The target is orotate phosphoribosyltransferase from Puniceicoccales.

Target sequence: MQSEILDIFKKTGALLEGHFILRSGLRSGHFFQCARVCEHLDQVTRLAELLIEKLPDMSEVKTVIAPAMGGLVIGQEVARQLGKRFIFAEKIDDRLALRRNFQIKSGERVLLVEDVITRGGRVHETLDLIDSRGGVVEAIAVLVDRSERKVKFPAPLVSLLEMNFPTYEAEKVPPELRNIPAVKPGS

Starting minibinder sequence: RRRPRYANPFWPRMKRFYRRARRRRPGGGSDAYDEAWDAFLASLSPEERAEYDASPLTPEEIAAARRR

In silico complex, binder last:
Amino acid sequence: MQSEILDIFKKTGALLEGHFILRSGLRSGHFFQCARVCEHLDQVTRLAELLIEKLPDMSEVKTVIAPAMGGLVIGQEVARQLGKRFIFAEKIDDRLALRRNFQIKSGERVLLVEDVITRGGRVHETLDLIDSRGGVVEAIAVLVDRSERKVKFPAPLVSLLEMNFPTYEAEKVPPELRNIPAVKPGS
Amino acid sequence: RRRPRYANPFWPRMKRFYRRARRRRPGGGSDAYDEAWDAFLASLSPEERAEYDASPLTPEEIAAARRR
Repeated sequence: MQSEILDIFKKTGALLEGHFILRSGLRSGHFFQCARVCEHLDQVTRLAELLIEKLPDMSEVKTVIAPAMGGLVIGQEVARQLGKRFIFAEKIDDRLALRRNFQIKSGERVLLVEDVITRGGRVHETLDLIDSRGGVVEAIAVLVDRSERKVKFPAPLVSLLEMNFPTYEAEKVPPELRNIPAVKPGS
Repeated sequence: RRRPRYANPFWPRMKRFYRRARRRRPGGGSDAYDEAWDAFLASLSPEERAEYDASPLTPEEIAAARRR
């Protein structure tokens, strides 16, 4: 499973191997932009299948909710495969909100889907929104957890991949990277 | 009230930090939640942090914890 997920990220261009200069100035042997997967809907379908295989029983869930933009494509596909209603939260005045007359009824059980968590702020904001409507989160499903399991939630978390690549100061780059020219990704 | 399938003993405390952050920065969005999360973790004693770190995360871990 983990090697298949990495292969999908590599072949879609979401995960690059090389010698990268990150925005922090640190060096890494990897660069990850999860959104590149969304260019390839057949791979989104496969990632959603794998994610659903890890979920507990979702029969009580009525609605899949995702925060835009990162969660939209994977969240829609998970909802489609489960046969559930799909809604999304979008940013209004720098806060996530339900627009378009989307509603969550009090006591309604939902599945929250996101693409990546690093610090979890978008997931926590979405959870707060759901709670304000009286919704009950059955689980949280993400493609990639980059938090080293430090971020926890009032609902179970399922992830396909825990991703933790080392970073280095420029003068401390390991030998296997020194022979690769350093580049800034996505220019 | 809803019947929980999982209780995170730290969630009510986390929510207090989120509420405070929203009052201070109404338009802060997910960045405000990230900052509130950092403040929450910094507020934990060593004993509380050990309890937090040990708390279950995944459905399998929660199921195992419930069997005890």

All structures and binding effects described here are computed predictions, not experimental measurements.

## Design 1: D34S and T58M

Should D34S with T58M be considered a gain-of-binding variant?

Result: No, it is predicted to lose binding.

In the binder's second helix, serine preserves D34's contact with target R119 and its hydrogen bond to the target G121 backbone, but removes a negative charge beside that arginine. Binder loop residue T58 only grazes the target, and methionine finds no lasting partner. The binder also shifts position. Neither mutation can be blamed individually, and the starting design remains the parent sequence.

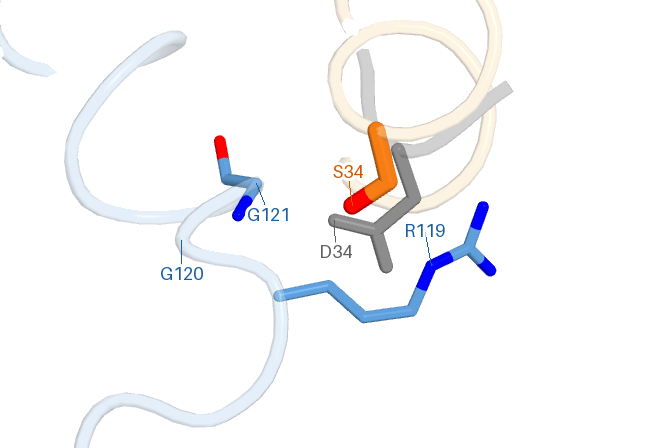
D34S beside target R119, G120 and G121, with the old side chain gray, the new one orange and target residues blue. In every panel, a dashed line is a polar contact in that particular model; the description keeps to bonds found in a majority of the models.

## Design 2: S55I

Is S55I expected to increase the binder's affinity for the target?

Result: No; essentially no change is expected.

This binder loop position hydrogen-bonds to target K152 through its backbone, so the bond survives. Isoleucine also leans against that lysine, while binder W37 trades some of its contacts for others. With no net benefit, the mutation is dropped.

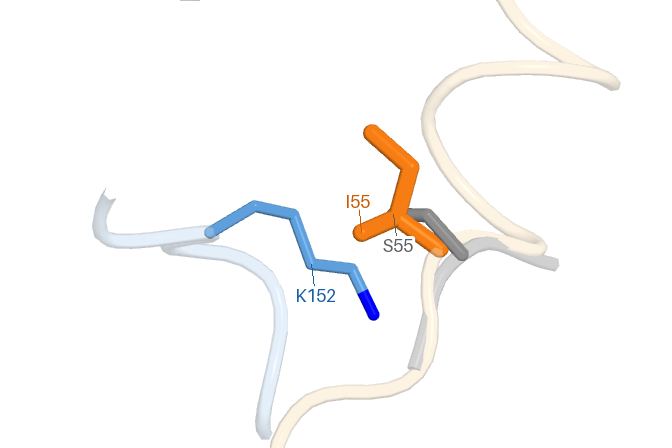
S55I beside target K152.

## Design 3: E61H

What is the expected affinity change for the E61H variant?

Result: A decrease.

E61, in the binder's fourth helix, forms a salt bridge with target R149. Histidine, usually uncharged, makes no persistent contact in its place. The binder settles differently, and its K15 loses a salt bridge to target D131. The acid may help anchor the binder, and E61 stays.

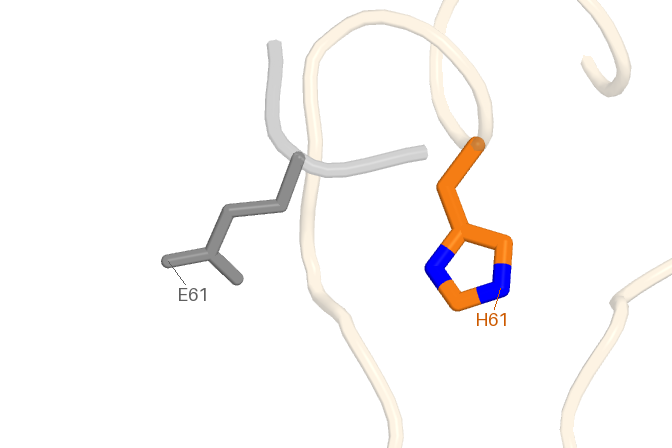
E61H, with the old binder laid onto the new pose and no target residue close enough to draw.

## Design 4: K15R and Y52W

How does K15R with Y52W change affinity for the target?

Result: It probably lowers it greatly, according to the prediction.

In the parent sequence, K15 in the first helix pairs with target D131. Y52 in the third helix rests against target K152 and hydrogen-bonds to the backbone of target K150 and K152. Arginine keeps the charge, while tryptophan adds bulk and removes the hydroxyl, which might spoil a close fit. However, the variant cannot be placed reliably on the target, so the cause is unresolved. Both mutations are discarded.

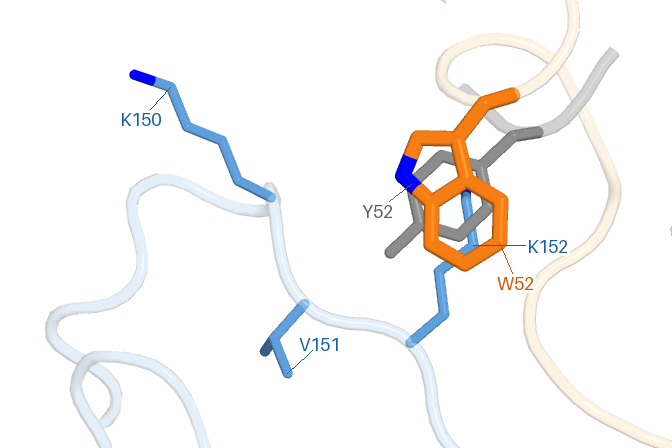
Y52W beside target K150, V151 and K152.

## Design 5: Y18F

Is the Y18F variant a stronger binder than the parent sequence?

Result: Yes, it is predicted to be stronger.

Y18, in the binder's first helix, lies against target H124 and hydrogen-bonds to it. Phenylalanine gives up the bond but keeps the ring contact. Binder M14 now reaches H124 too, although binder W11 loses touch with it, and binder N8 meets target P154. A plausible reading is that nonpolar packing matters more here than the hydroxyl, whose bond must repay the cost of shedding water. Y18F joins the parent sequence.

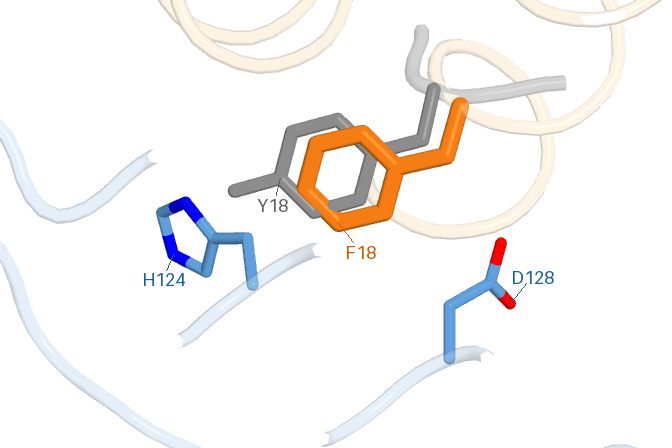
Y18F beside target H124 and D128.

## Design 6: T58R

Should T58R be considered a gain-of-binding variant?

Result: No, its predicted effect on binding is neutral.

Where the loop threonine hardly reaches the target, arginine forms salt bridges with target D145 and E162, hydrogen-bonds to target S159 and touches target L157. It also approaches the positive charge of target R149, and neighboring binder residues L57 and P59 lose contacts. These costs may cancel the gains. T58 stays.

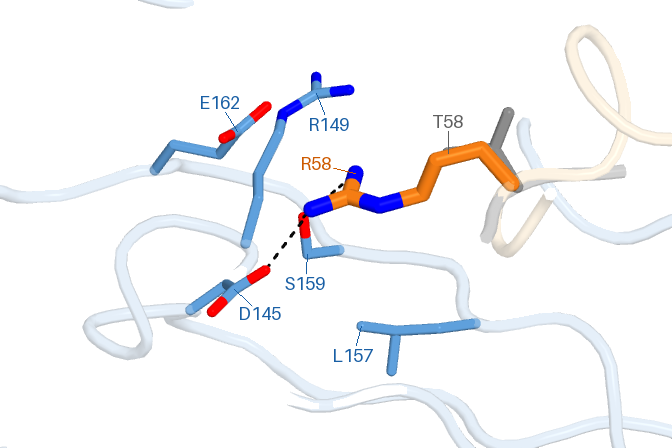
T58R among target D145, R149, L157, S159 and E162.

## Design 7: W37F and S55L

Is W37F with S55L expected to increase the binder's affinity?

Result: Yes, an increase is expected.

In the second helix, the smaller ring of F37 keeps tryptophan's contacts with target H124 and V151. In the loop, L55 retains the backbone bond to target K152 and adds side-chain contact with it. Binder W11 returns to H124, and binder N8 moves its hydrogen bond from the backbone of target F153 to that of K152. The overall fit may be snugger, but this design cannot divide the credit. Both mutations enter the parent sequence.

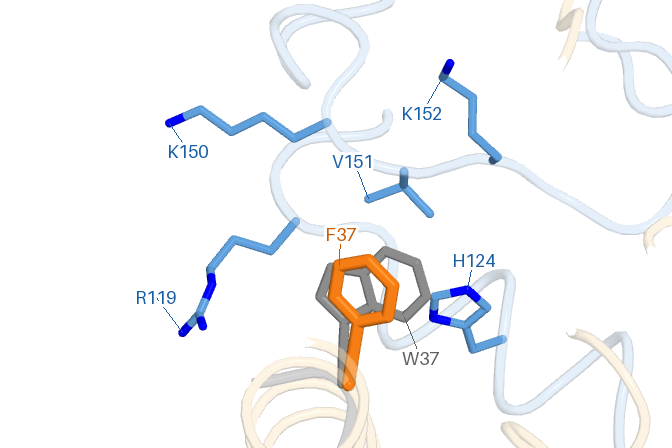
W37F beside target R119, H124, K150, V151 and K152.

## Design 8: Y6E and G29P

What is the expected affinity change for Y6E with G29P?

Result: A decrease.

Y6, in the binder's opening loop, covers target P154 and A155, whereas glutamate touches only P154. Binder loop residue G29 shares a backbone hydrogen bond with target D94. With proline, which is rigid and lacks an amide hydrogen, that bond disappears, and adjacent binder S30 loses contact with target G121 and R122. Either mutation could be responsible, and neither is kept.

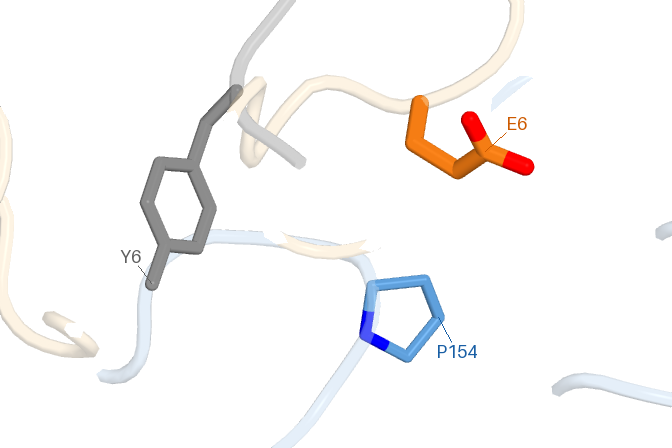
Y6E beside target P154, with the old binder laid onto the new pose.

## Design 9: R5K

How does R5K change affinity for the target?

Result: The model suggests it probably leaves it unchanged.

R5, in the opening loop, touches target R109 despite their like charges. Lysine loses the contact but stays close and positive, so any repulsion presumably persists. R5 remains.

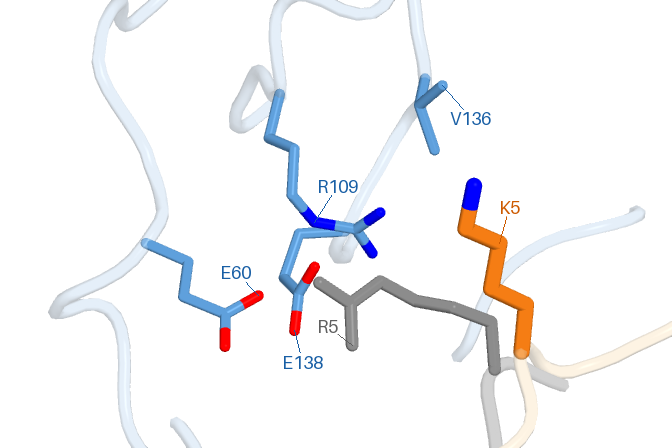
R5K near target E60, R109, V136 and E138.

## Design 10: F37W

Is the F37W variant a stronger binder than the parent sequence?

Result: No, the two are predicted to be equivalent.

Restoring tryptophan to the second helix preserves contact with target H124 and V151 and adds target K150, while binder L57 slips off target K152. With L55 present, either ring serves, which suggests that W37F alone does not explain the gain in design 7. The parent sequence keeps F37.

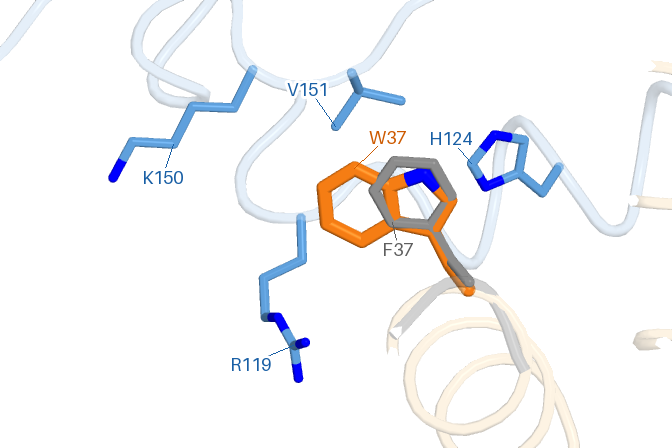
F37W beside target R119, H124, K150 and V151.

## Design 11: P26I

Should P26I be considered a gain-of-binding variant?

Result: No, a large loss of binding is predicted.

P26, in the loop between the binder's first two helices, only brushes target R95, and isoleucine holds no contact. Yet the binder repositions, and its distant N8 loses its hold on target K152 and P154. The local contacts do not explain so large an effect; proline may instead fix the loop's shape. P26 stays.

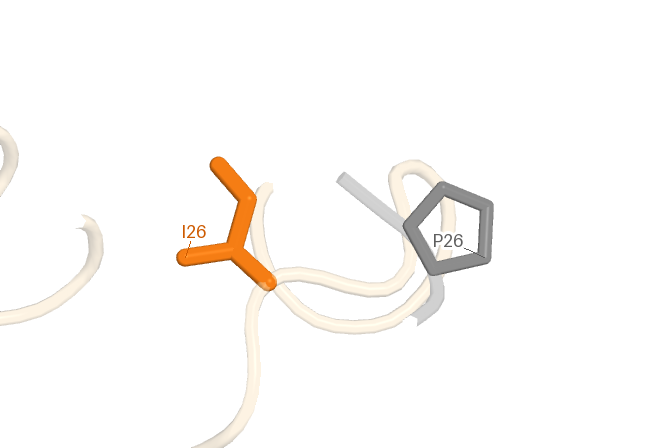
P26I, with the old binder laid onto the new pose and no target residue close enough to draw.

## Design 12: F37Y and L55I

Is F37Y with L55I expected to increase the binder's affinity?

Result: No; no appreciable change is expected.

Tyrosine in the second helix meets target H124 and V151 as phenylalanine does, with no new hydrogen bond. Isoleucine in the loop preserves both the backbone bond and the packing at target K152. These conservative mutations appear tolerated together, but are not adopted.

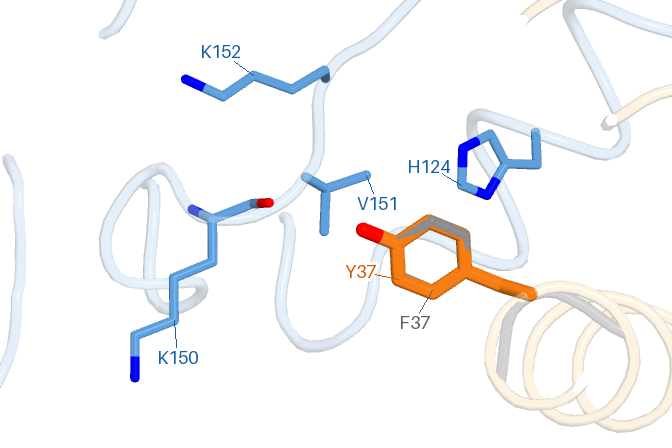
F37Y beside target H124, K150, V151 and K152.

## Design 13: R2Y

What is the expected affinity change for the R2Y variant?

Result: None to speak of.

R2 forms a salt bridge with target E60, while tyrosine has no stable partner. A charge pair at the binder's tip, likely mobile and exposed to water, may contribute little. The parent sequence is unchanged.

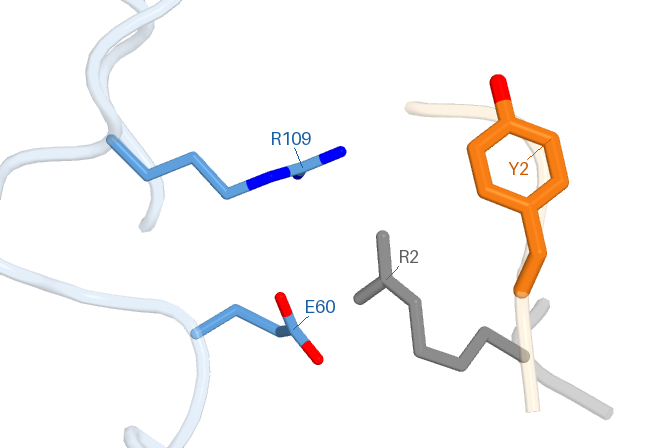
R2Y near target E60 and R109.

## Design 14: E61R

How does E61R change affinity for the target?

Result: It probably lowers it, going by the prediction.

The fourth helix's salt bridge to target R149 becomes an encounter between positive charges, and binder L57 also loses contact with R149. Since histidine and arginine both fare worse than glutamate, the negative charge appears to matter. E61 is retained.

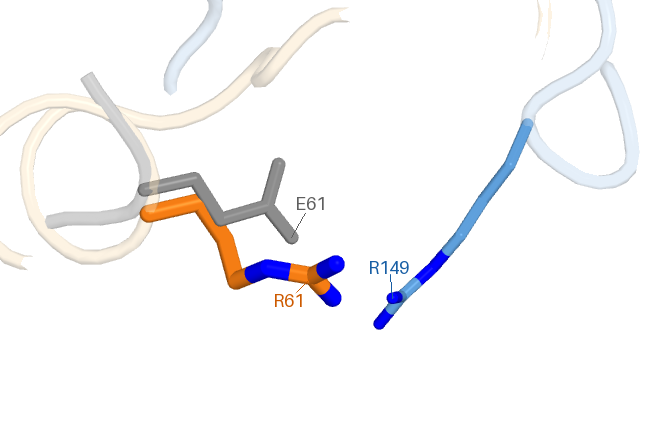
E61R beside target R149.

## Design 15: L55T

Is the L55T variant a stronger binder than the parent sequence?

Result: No, its predicted binding is about the same.

Threonine in this loop keeps the backbone bond and side-chain contact with target K152. Elsewhere, binder A7 gains a backbone bond to target P154, while binder M14 leaves target H124. Leucine itself therefore seems dispensable, though the parent sequence keeps it.

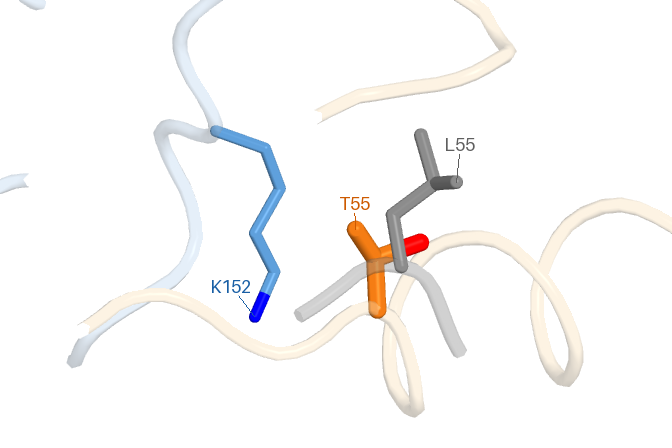
L55T beside target K152.

## What the target wants

The best design comes from design 7 and carries Y18F, W37F and S55L. It is predicted to bind far better than the starting design, with a confidently modelled interface.

Final sequence: RRRPRYANPFWPRMKRFFRRARRRRPGGGSDAYDEAFDAFLASLSPEERAEYDALPLTPEEIAAARRR

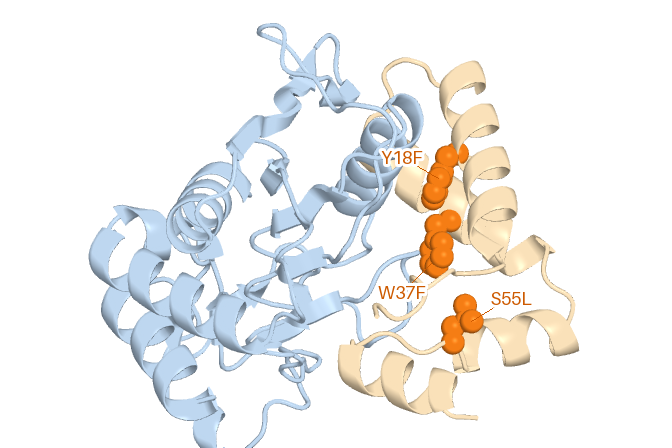
The final complex, with the target pale blue, the binder pale orange and side chains that differ from the start shown as orange spheres.

The predictions favor aromatic and nonpolar side chains around target H124, supplied by binder W11, M14, F18, Y33 and F37. Phenylalanine is preferred to tyrosine at position 18, while position 37 accommodates any of the three aromatics tried.

Along the target's R149 to V158 stretch, the modelled interface rests on hydrogen bonds involving backbone atoms, from binder N8, Y52, D53, L55 and L57, and on packing by binder Y6, P59 and I62. At position 55, leucine, isoleucine and threonine all contact target K152, although S55I alone brings no predicted gain.

Among the charges, the clearest preference is for an acid at binder position 61, facing target R149. Binder K15, R22 and D38 also pair with target D131, D128 and R119, respectively, but their individual worth is untested. Salt bridges added at position 58 or removed at position 2 make little predicted difference.

Above all, the predictions favor keeping P26 and E61. They also argue against the combinations K15R with Y52W, D34S with T58M, and Y6E with G29P, without showing which member of each does the harm.